# Fitting a minibinder to a polyketide cyclase family protein

How do you grip a greasy surface that also carries charge and exposed backbone? Nonpolar side chains are best hidden from water, but polar groups give up their water at a price. Our target, a Ferrimonas protein of the polyketide cyclase / dehydrase and lipid transport family, poses this problem across a patch of helices and loops.

The target sequence is: MKLAMTHLYSCTTAELFRFFSEPDLITQKYSDIDCDNVRVTALTPDDGGLKLSTKREVESNVPAVLKRLLGARNVAKQAEEWRFDGDHYRCQMTVELVGVPIKITGTQHFAPTDSGCANYVELQLKSALPFIGNKLTRFVCDEIERMANSERDYLQQQQLTRETA

Our 76-residue minibinder faces it with two helices, and starts as: SSPAEREREAQKAIDLAILDDVEEDLNMSEREYIRRLRVLGPGGDPRERRALQNDLAYVRGLMRRTVRLKAVVRRE

Predicted structure:
Amino acid sequence: MKLAMTHLYSCTTAELFRFFSEPDLITQKYSDIDCDNVRVTALTPDDGGLKLSTKREVESNVPAVLKRLLGARNVAKQAEEWRFDGDHYRCQMTVELVGVPIKITGTQHFAPTDSGCANYVELQLKSALPFIGNKLTRFVCDEIERMANSERDYLQQQQLTRETA
Amino acid sequence: SSPAEREREAQKAIDLAILDDVEEDLNMSEREYIRRLRVLGPGGDPRERRALQNDLAYVRGLMRRTVRLKAVVRRE
Repeated sequence: MKLAMTHLYSCTTAELFRFFSEPDLITQKYSDIDCDNVRVTALTPDDGGLKLSTKREVESNVPAVLKRLLGARNVAKQAEEWRFDGDHYRCQMTVELVGVPIKITGTQHFAPTDSGCANYVELQLKSALPFIGNKLTRFVCDEIERMANSERDYLQQQQLTRETA
Repeated sequence: SSPAEREREAQKAIDLAILDDVEEDLNMSEREYIRRLRVLGPGGDPRERRALQNDLAYVRGLMRRTVRLKAVVRRE
């Protein structure tokens, strides 16, 4: 199952990237979109890039019966590999929801636009089991989309607060 | 019956349908892991065998939780 999103911002790609690379900004971002116990577990700069790992607790927004089966709260482990190319930033990422039999992989691409920048997000959700129903995958996909849009809303609000004069 | 009772019974039916779908998929996954272990056989790669055994144990654990939860929901 595939998910694609385009998130628009009035900042530069470099300004946006601070919220994806600076531990204090990463931690505040996830805390403000209702994640708990947010930690940056690895941060490794290399030539032309950055490897980053985070861990956080999230509350599921899925049918109550699935919360009873899989847990109302899940640990999300996210691993990101960033490459820099001028004012473009590209990410390969994985997200693991501990105890949920769905594998999540994807990309992010920060690109300049006429009025700021865009983040092009692509995700692929695959069953970790030989057979899993489309309903479970759809519920997880919808939750991941909701969380990604909450992140976009937070980041847009931060920009408005900092740049309104 | 009251509107609240109808709402509760409708939600129970929805919940049981979700759990039935999950259980069916877990049953198919269990059969597939058992098949893969049979094909691998006694001379197969020990790391692959351990991985398949761990995956089968996970599926069986989730199957048991699903069956137990269905029984609980039916009583609610």

All structures and effects on binding here are predictions, and they may be mistaken. Each round makes a mutation in the best design so far, which we call the incumbent.

## 1. Val22→Trp

We begin on the binder's first helix, where Val22 only grazes the target's Leu66 and Leu69. With tryptophan here, computed binding goes up, and the variant becomes the incumbent.

The indole lies against target Leu66, Leu69 and Leu70 and reaches Ile132, Lys135 and Leu136, probably filling a space that valine leaves open. Nearby, binder Leu26 meets target Ile132, and binder Asp25 gains a salt bridge to Lys135 while letting go of Phe131. Hydrogen bonds to the target backbone at Phe131 and Gly133 are lost.

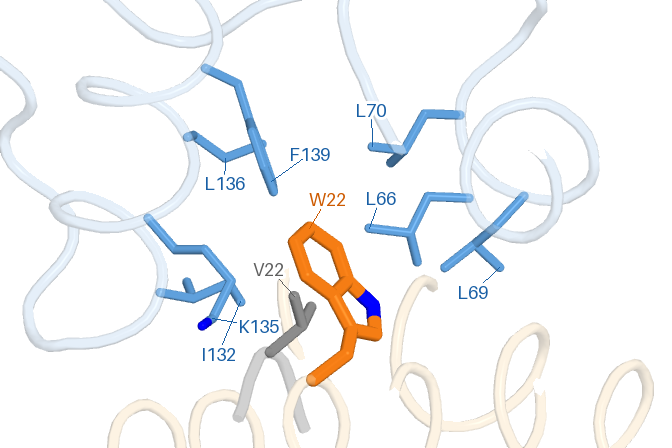
Val22→Trp, with the old side chain in gray, the new one in orange, and target Leu66, Leu69, Leu70, Ile132, Lys135, Leu136 and Phe139 in blue. Each close-up shows one of several predicted models, with close polar atoms joined by dashes; the text follows the consensus of the predictions, so the two can differ.

## 2. Leu62→Glu

On the binder's second helix, Leu62 lightly brushes target Leu69 and Leu70. Glutamate ranks lower, so leucine stays.

The new side chain finds no lasting partner, and binder Trp22 slips from target Leu69 and Lys135 while picking up Pro101. A carboxylate beside leucines likely sheds water without compensation.

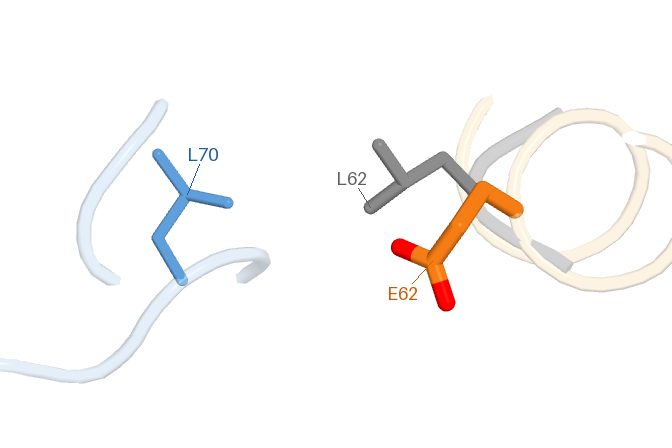
Leu62→Glu beside target Leu70.

## 3. Asp55→Leu

Binder Asp55, also on the second helix, rests against target Leu129. Replacing it with leucine is predicted to be neutral, and the incumbent stands.

Leucine touches the same residue, and binder Tyr33 gains a hydrogen bond to that residue's backbone. Perhaps position 55 is too exposed for extra hydrophobicity to pay.

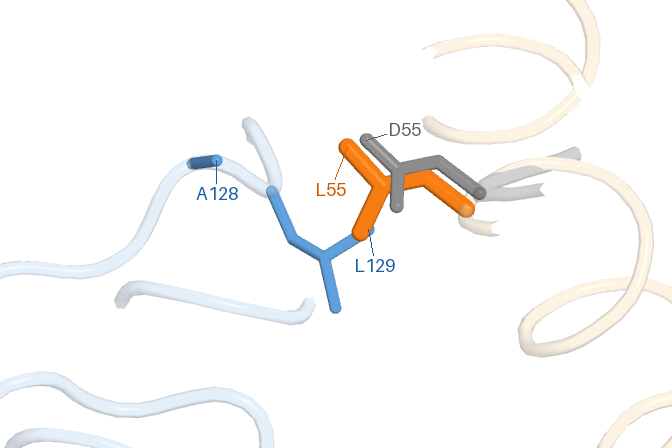
Asp55→Leu with target Ala128 and Leu129.

## 4. Leu19→Phe

Back on the first helix, binder Leu19 sits against target Val65. Phenylalanine brings a large predicted loss and is discarded.

Yet the ring keeps Val65 and adds target Leu66, so the contacts do not explain the result. One possibility is that a rigid aromatic group fits here only with strain.

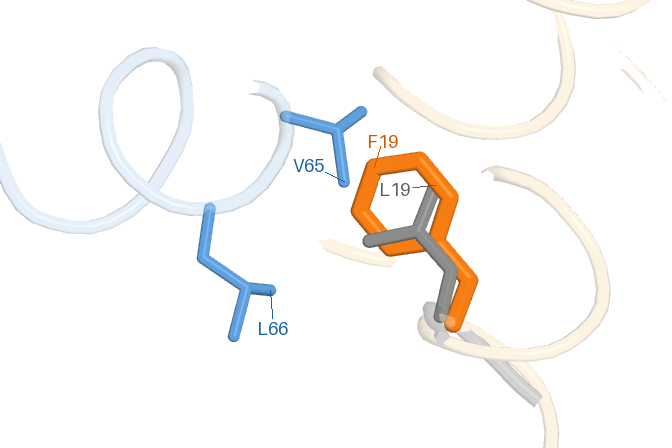
Leu19→Phe with target Val65 and Leu66.

## 5. Ser29→Ile

Ser29, on the binder's first helix, hydrogen-bonds to the backbone of target Pro130 and Ile132 and also nestles against Ile132. Isoleucine is strongly disfavored by the calculation, so we keep serine.

Isoleucine touches target Phe131 and Ile132, but has no hydroxyl to offer the backbone. Binder Trp22 and Asp25 also lose touch with Ile132. The likely cost is twofold: polar backbone goes unpartnered, and the added bulk disturbs neighboring contacts.

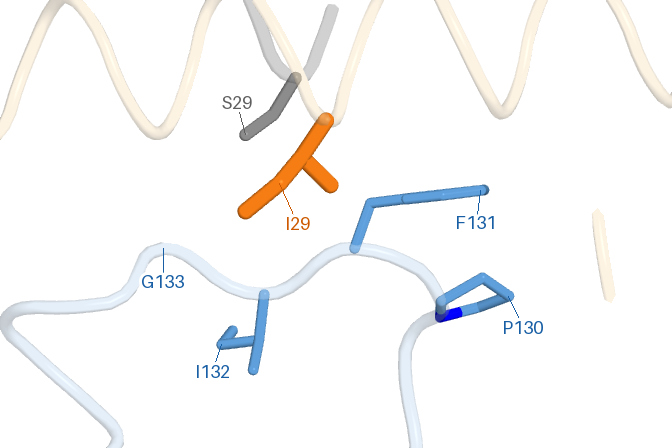
Ser29→Ile with target Pro130, Phe131, Ile132 and Gly133.

## 6. Asp55→Tyr

We return to binder Asp55 and its contact with target Leu129, this time with an aromatic ring. Computed binding is about the same, and aspartate remains.

Tyrosine reaches target Ala128 as well as Leu129. Since aspartate, leucine and tyrosine rank alike, this position seems to care little about side-chain chemistry.

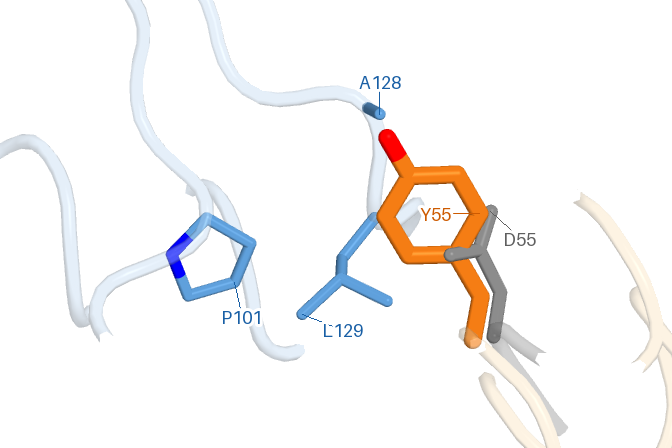
Asp55→Tyr with target Pro101, Ala128 and Leu129.

## 7. Tyr33→Leu

Tyr33, on the binder's first helix, lies against target Leu129 and Pro130 and hydrogen-bonds to the backbone of Ala128. Leucine is favored by the calculation, and joins Trp22 in the new incumbent.

The smaller side chain retains only Pro130, but binder Ser29 and Arg36 now lean on that proline too. Removing the ring may let the helix settle more snugly against the loop, which could outweigh the lost hydrogen bond.

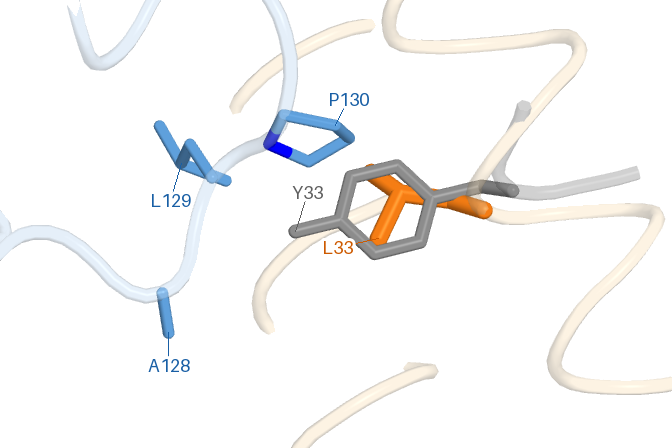
Tyr33→Leu with target Ala128, Leu129 and Pro130.

## 8. Asp21→Leu

Binder Asp21, on the first helix, forms a salt bridge with target Lys135. The leucine variant ranks far lower and is dropped.

The calculation cannot place this binder reliably, so we have no new contacts to read. Leucine cannot pair with a charge, which makes the missing salt bridge a plausible cause.

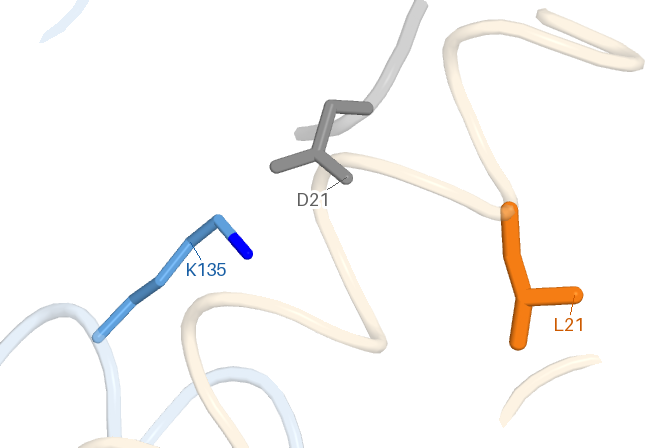
Asp21→Leu near target Lys135, with the variant laid onto the incumbent's pose.

## 9. Leu26→Tyr

A helical turn from Trp22, binder Leu26 touches target Ile132. Tyrosine is predicted to be deleterious, and leucine is retained.

The ring still meets Ile132, but binder Trp22 loses target Leu69, and binder Ser29 no longer nestles against Ile132. The larger residue probably crowds its neighbors.

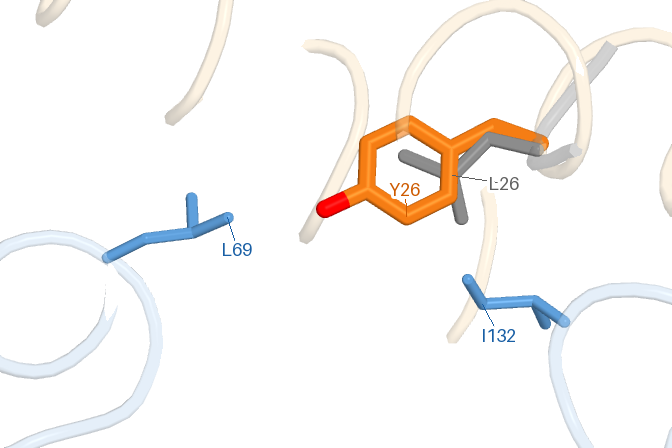
Leu26→Tyr with target Leu69 and Ile132.

## 10. Tyr58→Phe

Tyr58, on the binder's second helix, sets its ring against target Pro101 and Leu129. Removing the hydroxyl leaves the ranking essentially unchanged, so tyrosine stays.

Phenylalanine keeps both partners, suggesting that the hydroxyl adds little in this incumbent.

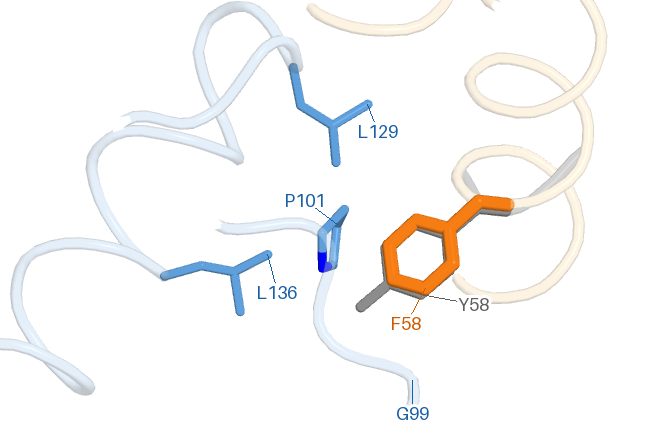
Tyr58→Phe with target Gly99, Pro101, Leu129 and Leu136.

## 11. Ile18→Leu

On the first helix, binder Ile18 covers target Pro63, Val65 and Leu66. Its isomer gives neither a predicted gain nor a loss, and is not adopted.

Leucine covers the same patch, so the exact branching appears unimportant.

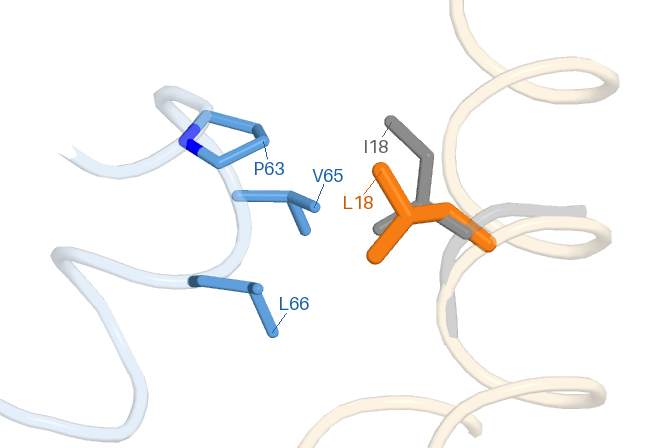
Ile18→Leu with target Pro63, Val65 and Leu66.

## 12. Thr66→Val

Thr66, on the binder's second helix, just skims target Leu69. Valine, which swaps the hydroxyl for a methyl, ranks level with the incumbent and is set aside.

It makes fuller contact with that leucine, and binder Trp22 reaches target Phe139, while binder Ile18 loses target Pro63. These shifts may cancel, or each may simply be small.

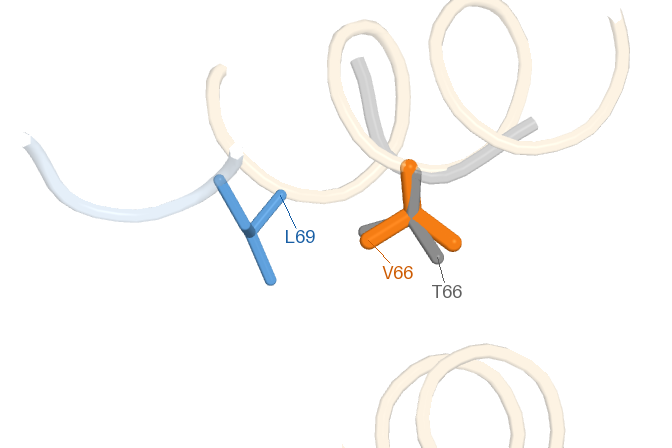
Thr66→Val beside target Leu69.

## 13. Met28→Tyr

Binder Met28, on the first helix, lies against Phe131 in a target loop. With tyrosine, computed binding holds steady, and we keep methionine.

The ring meets the same phenylalanine, while binder Ile18 loses target Pro63. Pairing aromatic rings apparently offers no net advantage here.

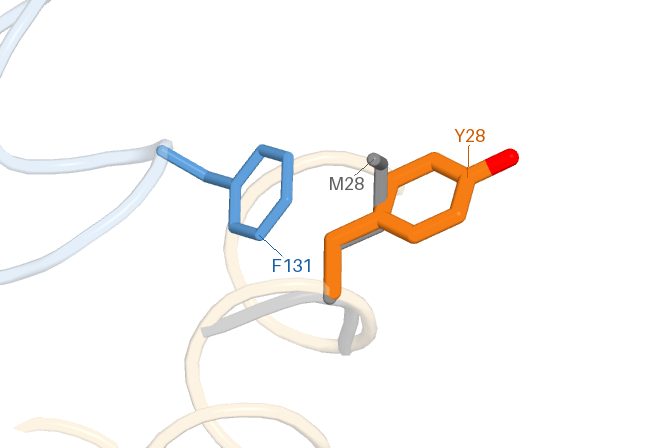
Met28→Tyr beside target Phe131.

## 14. Thr66→Ser

Now we trim a methyl from binder Thr66, which has only its glancing contact with target Leu69. The mutation is predicted to be neutral and is not carried forward.

Serine's contact is just as faint, though small shifts occur elsewhere. With valine also neutral, position 66 looks peripheral.

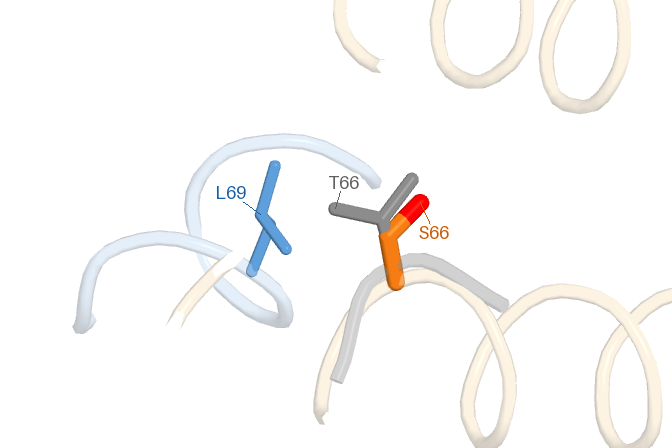
Thr66→Ser beside target Leu69.

## 15. Met28→Trp

What about a larger ring where binder Met28 meets target Phe131? Tryptophan ranks about the same, leaving the incumbent in place.

Like methionine and tyrosine, it touches only Phe131, so its extra surface probably faces water.

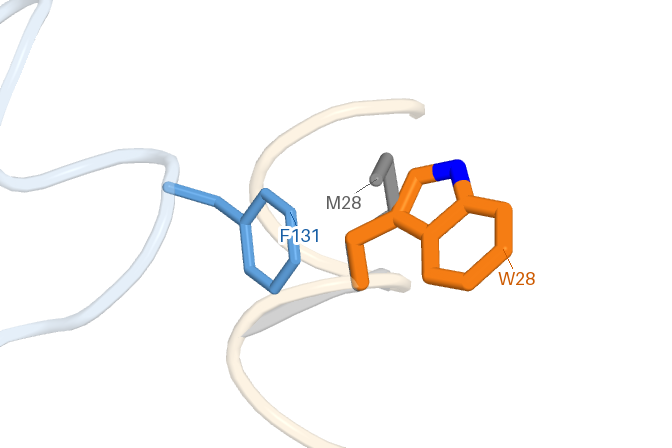
Met28→Trp beside target Phe131.

## What this target wants

The best design carries Val22→Trp + Tyr33→Leu. It ranks far higher than the start in computed binding, and its interface is predicted with confidence.

Its sequence is: SSPAEREREAQKAIDLAILDDWEEDLNMSERELIRRLRVLGPGGDPRERRALQNDLAYVRGLMRRTVRLKAVVRRE

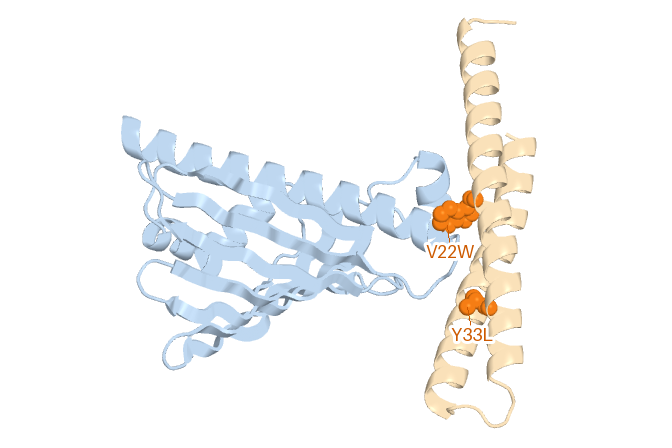
The final complex, with the target in pale blue, the binder in pale orange, and binder Trp22 and Leu33 as orange spheres.

The predictions favor an interface carried mainly by the binder's first helix. Tryptophan at position 22 spans the target's hydrophobic helices, with leucines at 19 and 26 alongside it. Against the target loop around Pro130, the preference is for a small hydrogen-bonding serine at 29 and for leucine over tyrosine at 33. Aspartate at 21 answers the charge of target Lys135, joined by binder Asp25, which is not tested here.

Binder positions 18, 28, 55, 58 and 66 tolerate the substitutions tried, with no predicted gain. The calculation argues against aromatic rings at 19 and 26, greasy replacements at 21 and 29, and a negative charge at 62. It favors bulk where there seems to be room, with polar partners preserved for the target's lysine and exposed backbone.